Engineer: A phenylalanine on a loop between two cysteines marks this site on the CHC2 zinc finger domain-containing protein of Anaerotruncus massiliensis.

The target is: MNQNDRLLDELRGYLPEYMAQKRMVVGRGKKLIRCINPQHSDSTPSMSYYPKTKKLHCFGCGATYDLFDVIRMDYPDCDSFPRQVKKACELFGVPFPEDFGRDPAASPAPRAGARAAAPA

The starting minibinder is: QELVYQYLSDLGDEAKADRLFRRAQRFVEERGGTRLHYRRERDDGSYSPRATYRLGRFLIVLDAFEGSLNVRIYDLSLAQQ

In silico complex, binder last:
């Protein structure tokens, strides 16, 4: 369990607050919202939030979204996982690690292995 | 087609939701429903069963997620939405 895993878990917990800022109040046992999937014309609200996994699930189309998925939908320029994480940090006042997803020291030894930066 | 029925039960228990999902599958199949689609798990291996059936003029969608069971029924003979 590392510091990035703790960061991601904390950030994913903001999904209900993020949705409330969009005027879409969610929570287990709360009323359903209209599905946010653009490929699903949801005239009957079908989407709910599940705190165990910190995801939205649509019973109409079967789609599932975490915070970073919704950010990608709302901020098209956040088209990589590190950008989505950085945006979430900005929105919720959480420090963003400067080395998130970066190869920390590639220049002294060109490598045959070990560290590609890995977005999520 | 038009959604004419939705049922959502928040059981808070994945095993109960699974049992009811399977019971609903049997109920639909016993009445002559044809299974059009079934998944047991998402790509990440998490258990998220969803099944779609054609039963006469109806399309029936069963979906269980994190201890909730949902049933949706669409009437395929009705209006264009």
């Amino acid at each position: 369990m590392n510091q990035n895993d703790r960061l991601l878990d904390e950030l994913r917990g903001y999904l209900p607050e993020y949705m409330a800022q969009k005027r879409m109040v969610v929570g287990r046992g709360k009323k359903l919202i209209r599905c946010i999937n653009p490929q699903h014309s949801d005239s009957t609200p079908s989407m709910s939030y599940y705190p165990k996994t910190k995801k939205l699930h649509c019973f109409g189309c079967g789609a599932t979204y975490d915070l970073f998925d919704v950010i990608r939908m709302d901020y098209p320029d956040c088209d990589s996982f590190p950008r989505q994480v950085k945006k979430a940090c900005e929105l919720f006042g959480v420090p963003f690690p400067e080395d998130f997803g970066r190869d920390p020291a590639a220049s002294p030894a060109p490598r045959a292995g070990a560290r590609a930066a890995a977005p999520a | 087609q038009e959604l004419v029925y939705q049922y959502l039960s928040d059981l808070g228990d994945e095993a109960k939701a699974d049992r009811l999902f399977r019971r609903a599958q049997r109920f639909v199949e016993e009445r002559g429903g044809t299974r059009l689609h079934y998944r047991r798990e998402r790509d990440d291996g998490s258990y998220s069963p969803r099944a779609t059936y054609r039963l006469g003029r109806f399309l029936i969608v069963l979906d269980a997620f994190e201890g909730s069971l949902n049933v949706r029924i669409y009437d395929l003979s009705l209006a264009q939405q």

How do they meet?

Analyst: The complexes are modeled, and every binding outcome is predicted from them rather than measured. That phenylalanine, target Phe59, lies against binder strand residues Leu8, Asp63, Phe65 and Asn70. Nearby, binder Asp10 forms a salt bridge with target Arg28.

Engineer: Any binding penalty from R42T in the first round?

Analyst: None; it's a predicted bonus, and becomes the running best. Binder loop residue Arg42 hydrogen-bonds to target His57 and the Gly62 backbone and touches Thr64. Threonine keeps only the Thr64 contact, but binder Ser46 gains a hydrogen bond to target Lys55. The shorter side chain may let the loop settle better.

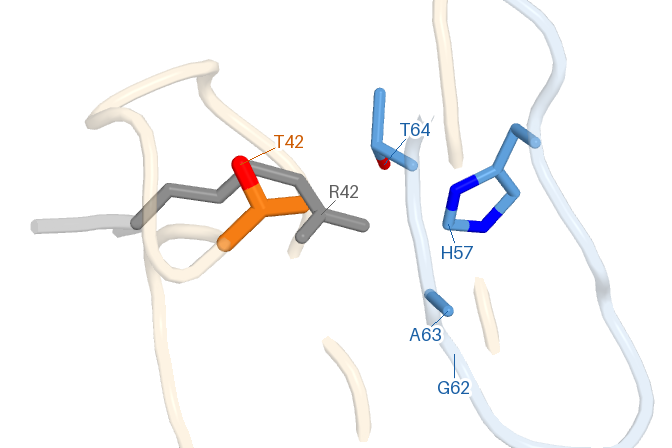
R42T, old side chain gray and new orange, with target His57, Gly62 and Thr64 in blue. Each close-up shows one of several predicted models, with close polar atoms joined by dashes; the text follows the consensus of the predictions, so the two can differ.

Engineer: N70W: good idea or bad idea for binding?

Analyst: Bad idea; predicted binding drops, so Asn70 stays. Tryptophan reaches beyond target Phe59 to target Leu32 and Ser46, but binder Leu8 loses Leu32 and Phe59, and binder Leu3 loses target Thr44. The bulky ring probably crowds out existing packing.

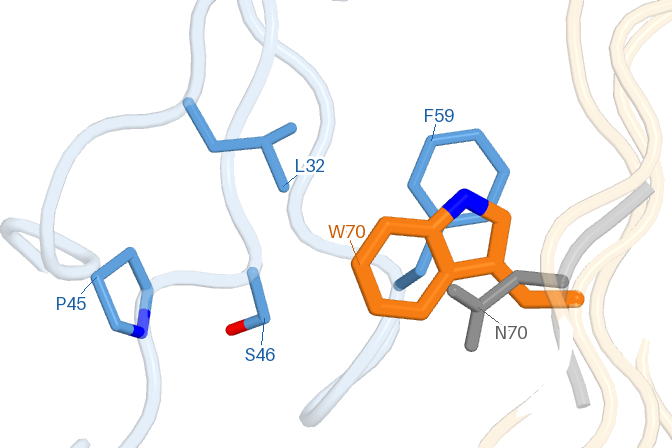
N70W with target Leu32, Ser46 and Phe59.

Engineer: Up, down or flat: how does D63K affect binding?

Analyst: Far down in the prediction, so it is discarded. Binder Asp63 hydrogen-bonds to target His57 and rests against it and Phe59. The variant has no reliable placement, so I can only infer that a long, positive side chain suits this spot poorly.

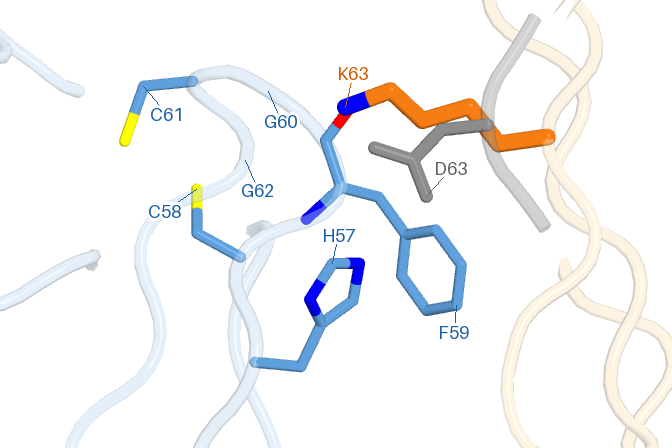
D63K with target His57, Cys58 and Phe59.

Engineer: Does L3A cost any binding?

Analyst: No, predicted binding improves, and this becomes the running best. In the binder's opening loop, alanine keeps leucine's contact with target Thr44 and adds a backbone hydrogen bond to it. Binder Arg72 also gains a salt bridge to target Asp42. Less bulk may let this edge approach more closely.

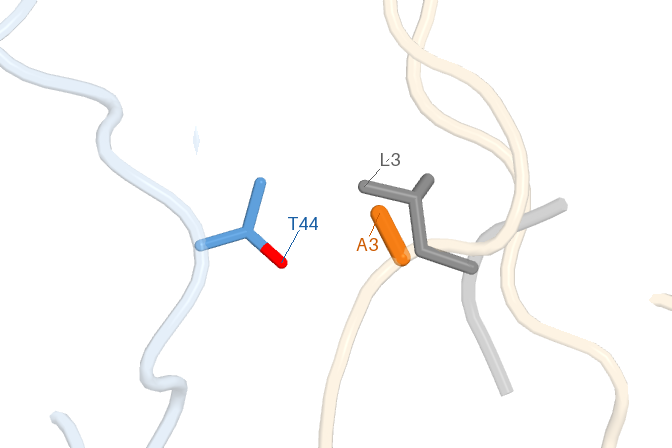
L3A beside target Thr44.

Engineer: Is R50L a good idea or a bad one?

Analyst: Bad; predicted binding falls sharply, and Arg50 stays. From a binder strand, it hydrogen-bonds to the backbone of target Phe59 and Gly60 and lies along Cys61 and Gly62. The variant cannot be placed with confidence, plausibly because leucine's side chain cannot donate those bonds.

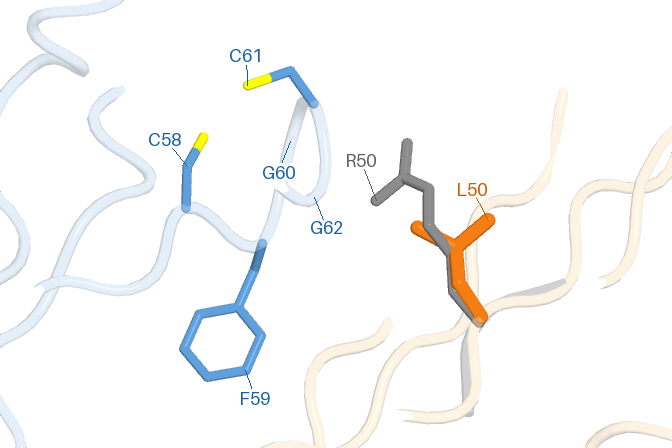
R50L, laid onto the earlier design's pose, with target Phe59, Gly60 and Cys61.

Engineer: Y74H: up, down or flat?

Analyst: Flat, as modeled, so the running best stands. Binder strand residue Tyr74 hydrogen-bonds to target Asp42, while histidine finds no lasting partner. Binder Val4 replaces Ala3 against target Thr44, and binder Asp44 gains a bond to target Thr64, which may compensate.

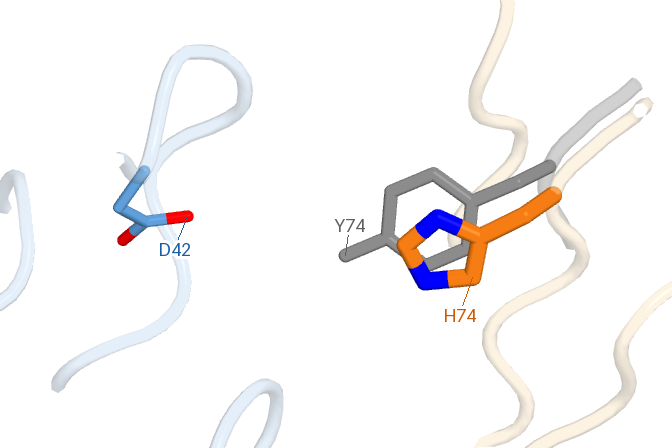
Y74H beside target Asp42.

Engineer: Any penalty from R39L/R50W/R72Q?

Analyst: Yes, a large predicted penalty, and the set is dropped. Binder Arg39 and Arg50 bond to the backbone of the target's Phe59 loop, and binder Arg72 pairs with target Asp42. Without these strand arginines, no dependable complex emerges. Losing Arg50 might suffice, given R50L, but this round cannot apportion blame.

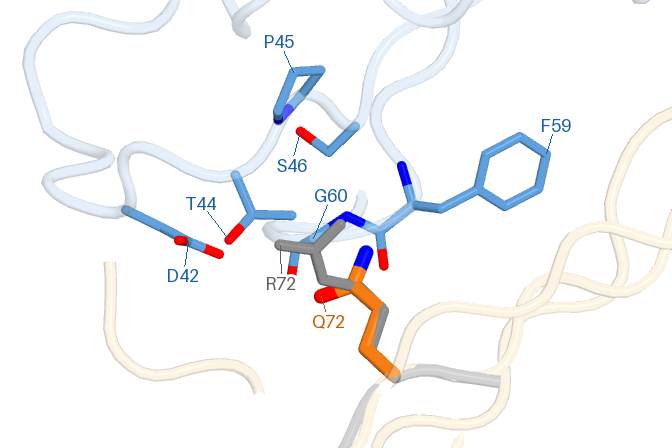
R72Q, laid onto the earlier design's pose, with target Asp42, Thr44 and Gly60.

Engineer: N70A: good idea or bad?

Analyst: Neither, really. Predicted binding holds steady, and Asn70 remains. Alanine still touches target Phe59, though binder Tyr74 loses target Asp42. Alongside N70W, this suggests the position tolerates shrinking better than enlargement.

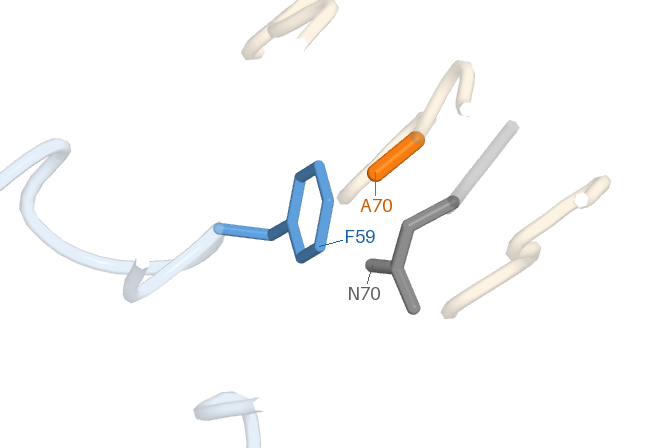
N70A beside target Phe59.

Engineer: Which way does Q6E/E66D/S68T move binding?

Analyst: Down, by prediction, so the set is not kept. On the binder, Glu6 loses glutamine's bond to the target Pro45 backbone, Thr68 loses serine's bond to target Tyr50, and Ala3 leaves target Thr44. Binder Asp66 stays against target Tyr50 and Thr53, now bonding to the backbone of Lys52 and Thr53. The lost bonds may explain the drop, but no substitution is isolated.

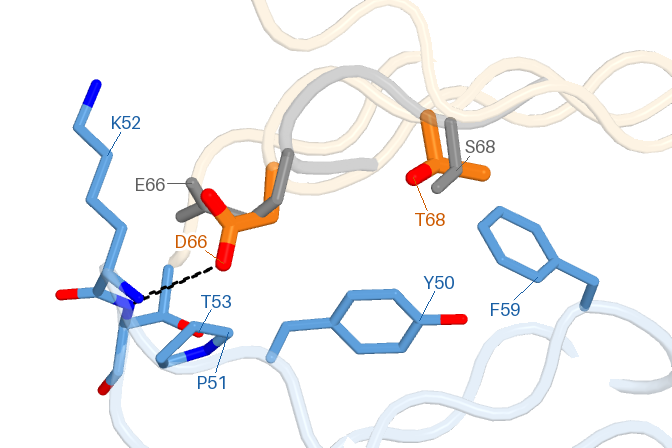
E66D/S68T with target Tyr50, Lys52, Thr53 and Phe59.

Engineer: Is there a binding penalty for Q80N?

Analyst: None; it's a computed gain, and the new running best. Neither amide holds a steady contact with the target from this loop near the binder's end, so the contacts don't explain it.

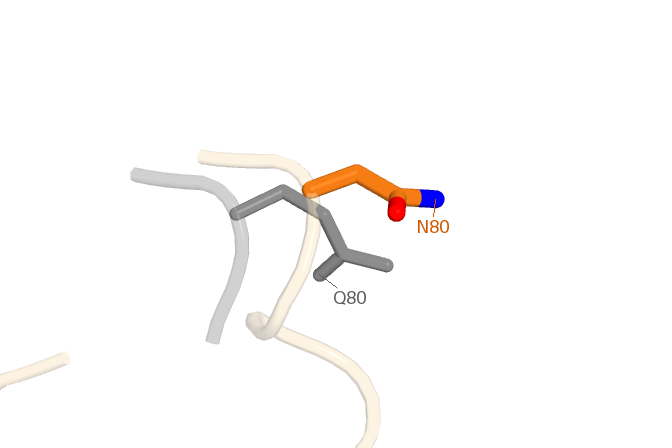
Q80N, with no target residue close enough to draw.

Engineer: Good idea or bad for binding: G12K/F65Y/E66D?

Analyst: Good idea; predicted affinity rises, and all three join the running best. Binder Tyr65 keeps phenylalanine's packing against target Tyr50, His57, Phe59 and Thr64, and adds a hydrogen bond to Thr53. Binder loop residue Asp66 gives up glutamate's bond to Thr53 but gains a salt bridge and a backbone hydrogen bond to target Arg28. Binder Lys12, unlike the glycine it replaces, also touches Arg28, despite their like charges. The new polar pairings may outweigh that repulsion, but the credit belongs to the set.

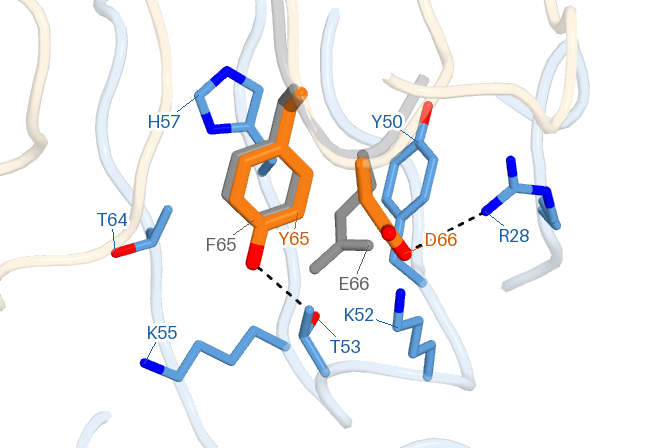
F65Y/E66D with target Arg28, Tyr50, Thr53 and His57.

Engineer: Up, down or flat for S46A?

Analyst: Flat in the prediction, so serine stays. Alanine removes this binder loop position's hydrogen bond to target Lys55 and makes no stable contact of its own. That bond appears dispensable, perhaps because water can replace it.

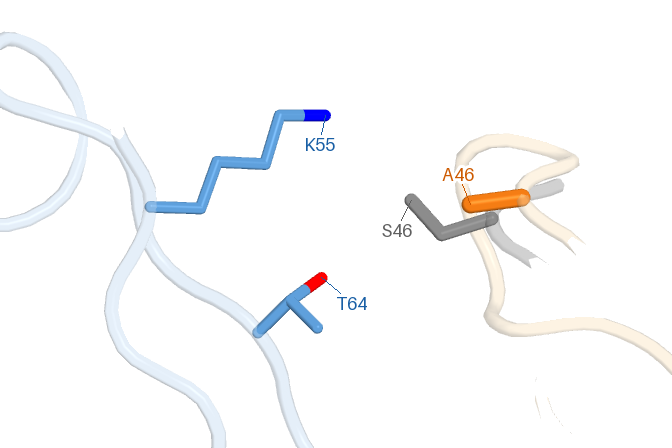
S46A with target Lys55 and Thr64.

Engineer: Any penalty from S68T alone?

Analyst: None predicted, and no bonus either; the running best keeps Ser68. On this binder strand, threonine preserves the hydrogen bond to target Tyr50 and the packing against Tyr50 and Phe59. That casts suspicion on Q6E in the earlier triple, though the surrounding binder has since changed.

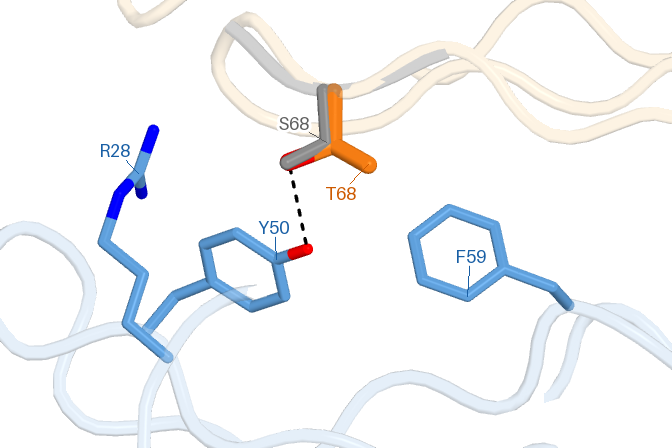
S68T with target Arg28, Tyr50 and Phe59.

Engineer: Is Y65L good or bad for binding?

Analyst: Bad; predicted binding drops steeply, and Tyr65 stays. The binder's ring spans target Tyr50, Thr53, His57, Phe59 and Thr64, whereas the leucine variant has no trustworthy bound arrangement. Since phenylalanine also fits here, the broad aromatic face probably matters more than the hydroxyl.

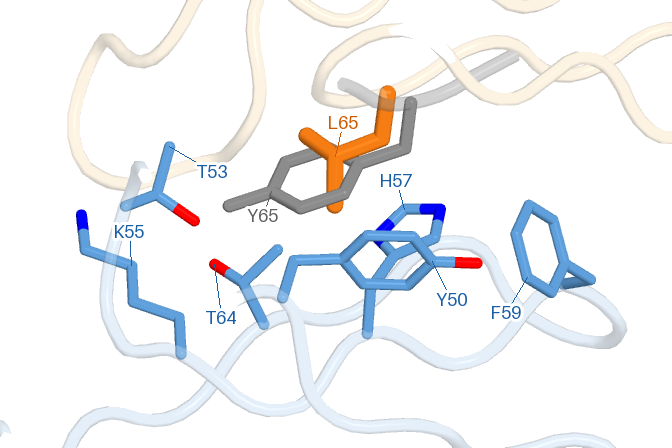
Y65L with target Tyr50, Thr53, His57 and Phe59.

Engineer: Does R50F/S68T/N70A send binding up, down or nowhere?

Analyst: Far down, as computed, and it is set aside. No convincing pose remains to show new contacts. S68T and N70A each change little alone, so the likeliest cause is losing binder Arg50's bonds to the target Phe59 and Gly60 backbone, which a phenyl ring cannot supply.

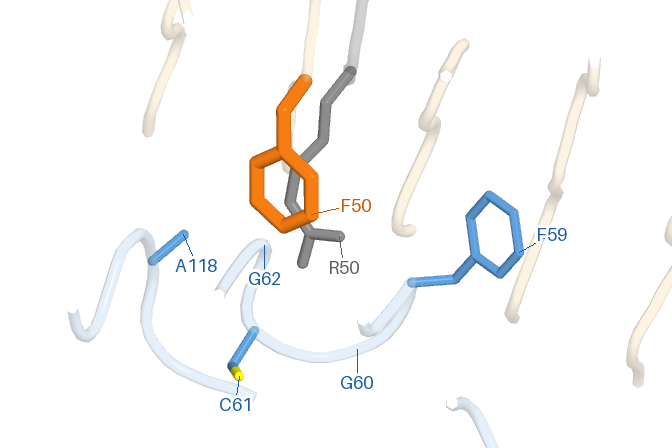
R50F with target Phe59, Gly60, Cys61 and Gly62.

Engineer: Does D44N carry a penalty?

Analyst: Neither penalty nor bonus is predicted, so Asp44 stays. In this binder loop, asparagine keeps the hydrogen bond to target Thr64 but loses the salt bridge to target Lys55. Binder Ser68 also loses its bond to target Tyr50. As with S46A, one link to Lys55 seems expendable.

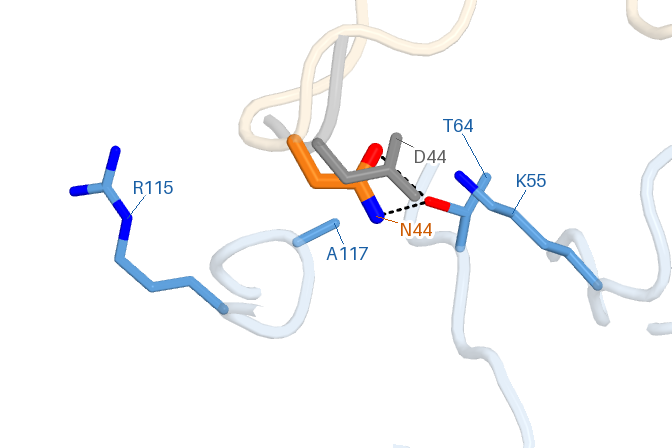
D44N with target Lys55 and Thr64.

Engineer: Which design comes out best overall?

Analyst: The one carrying L3A/G12K/R42T/F65Y/E66D/Q80N. It is predicted to bind far better than the start, with a confidently modeled interface.

Its sequence is: QEAVYQYLSDLKDEAKADRLFRRAQRFVEERGGTRLHYRRETDDGSYSPRATYRLGRFLIVLDAYDGSLNVRIYDLSLANQ

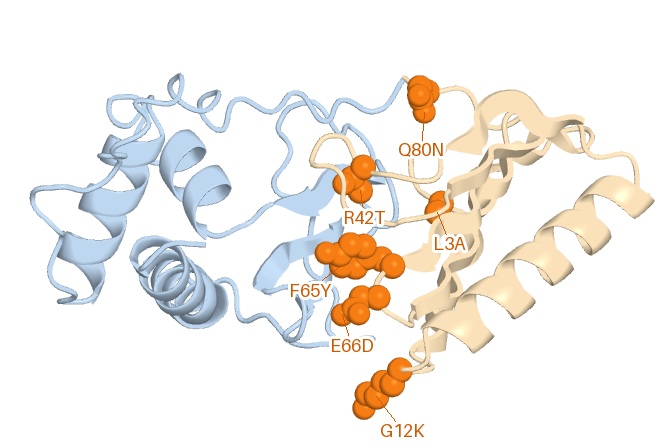
The final complex, target pale blue and binder pale orange, with side chains that differ from the start as orange spheres.

Engineer: What does this target want from a binder?

Analyst: The predictions favor three binder anchors around target Phe59: arginine at 50 to donate hydrogen bonds to the target loop's backbone, aspartate at 63 to bond with target His57, and an aromatic ring at 65 against target Tyr50, His57 and Phe59.

At the edges, they favor smaller side chains at binder positions 3 and 42. They also favor binder Lys12, Tyr65 and Asp66 as a group, engaging target Arg28 and Thr53. Binder positions 44, 46, 68 and 74 each tolerate the modest substitution tried there.

They disfavor hydrophobic replacements for binder Arg50, lysine at 63, leucine at 65 and the Q6E/E66D/S68T combination. Binder position 70 is best kept small: tryptophan there touches more of the target, yet predicted binding is weaker.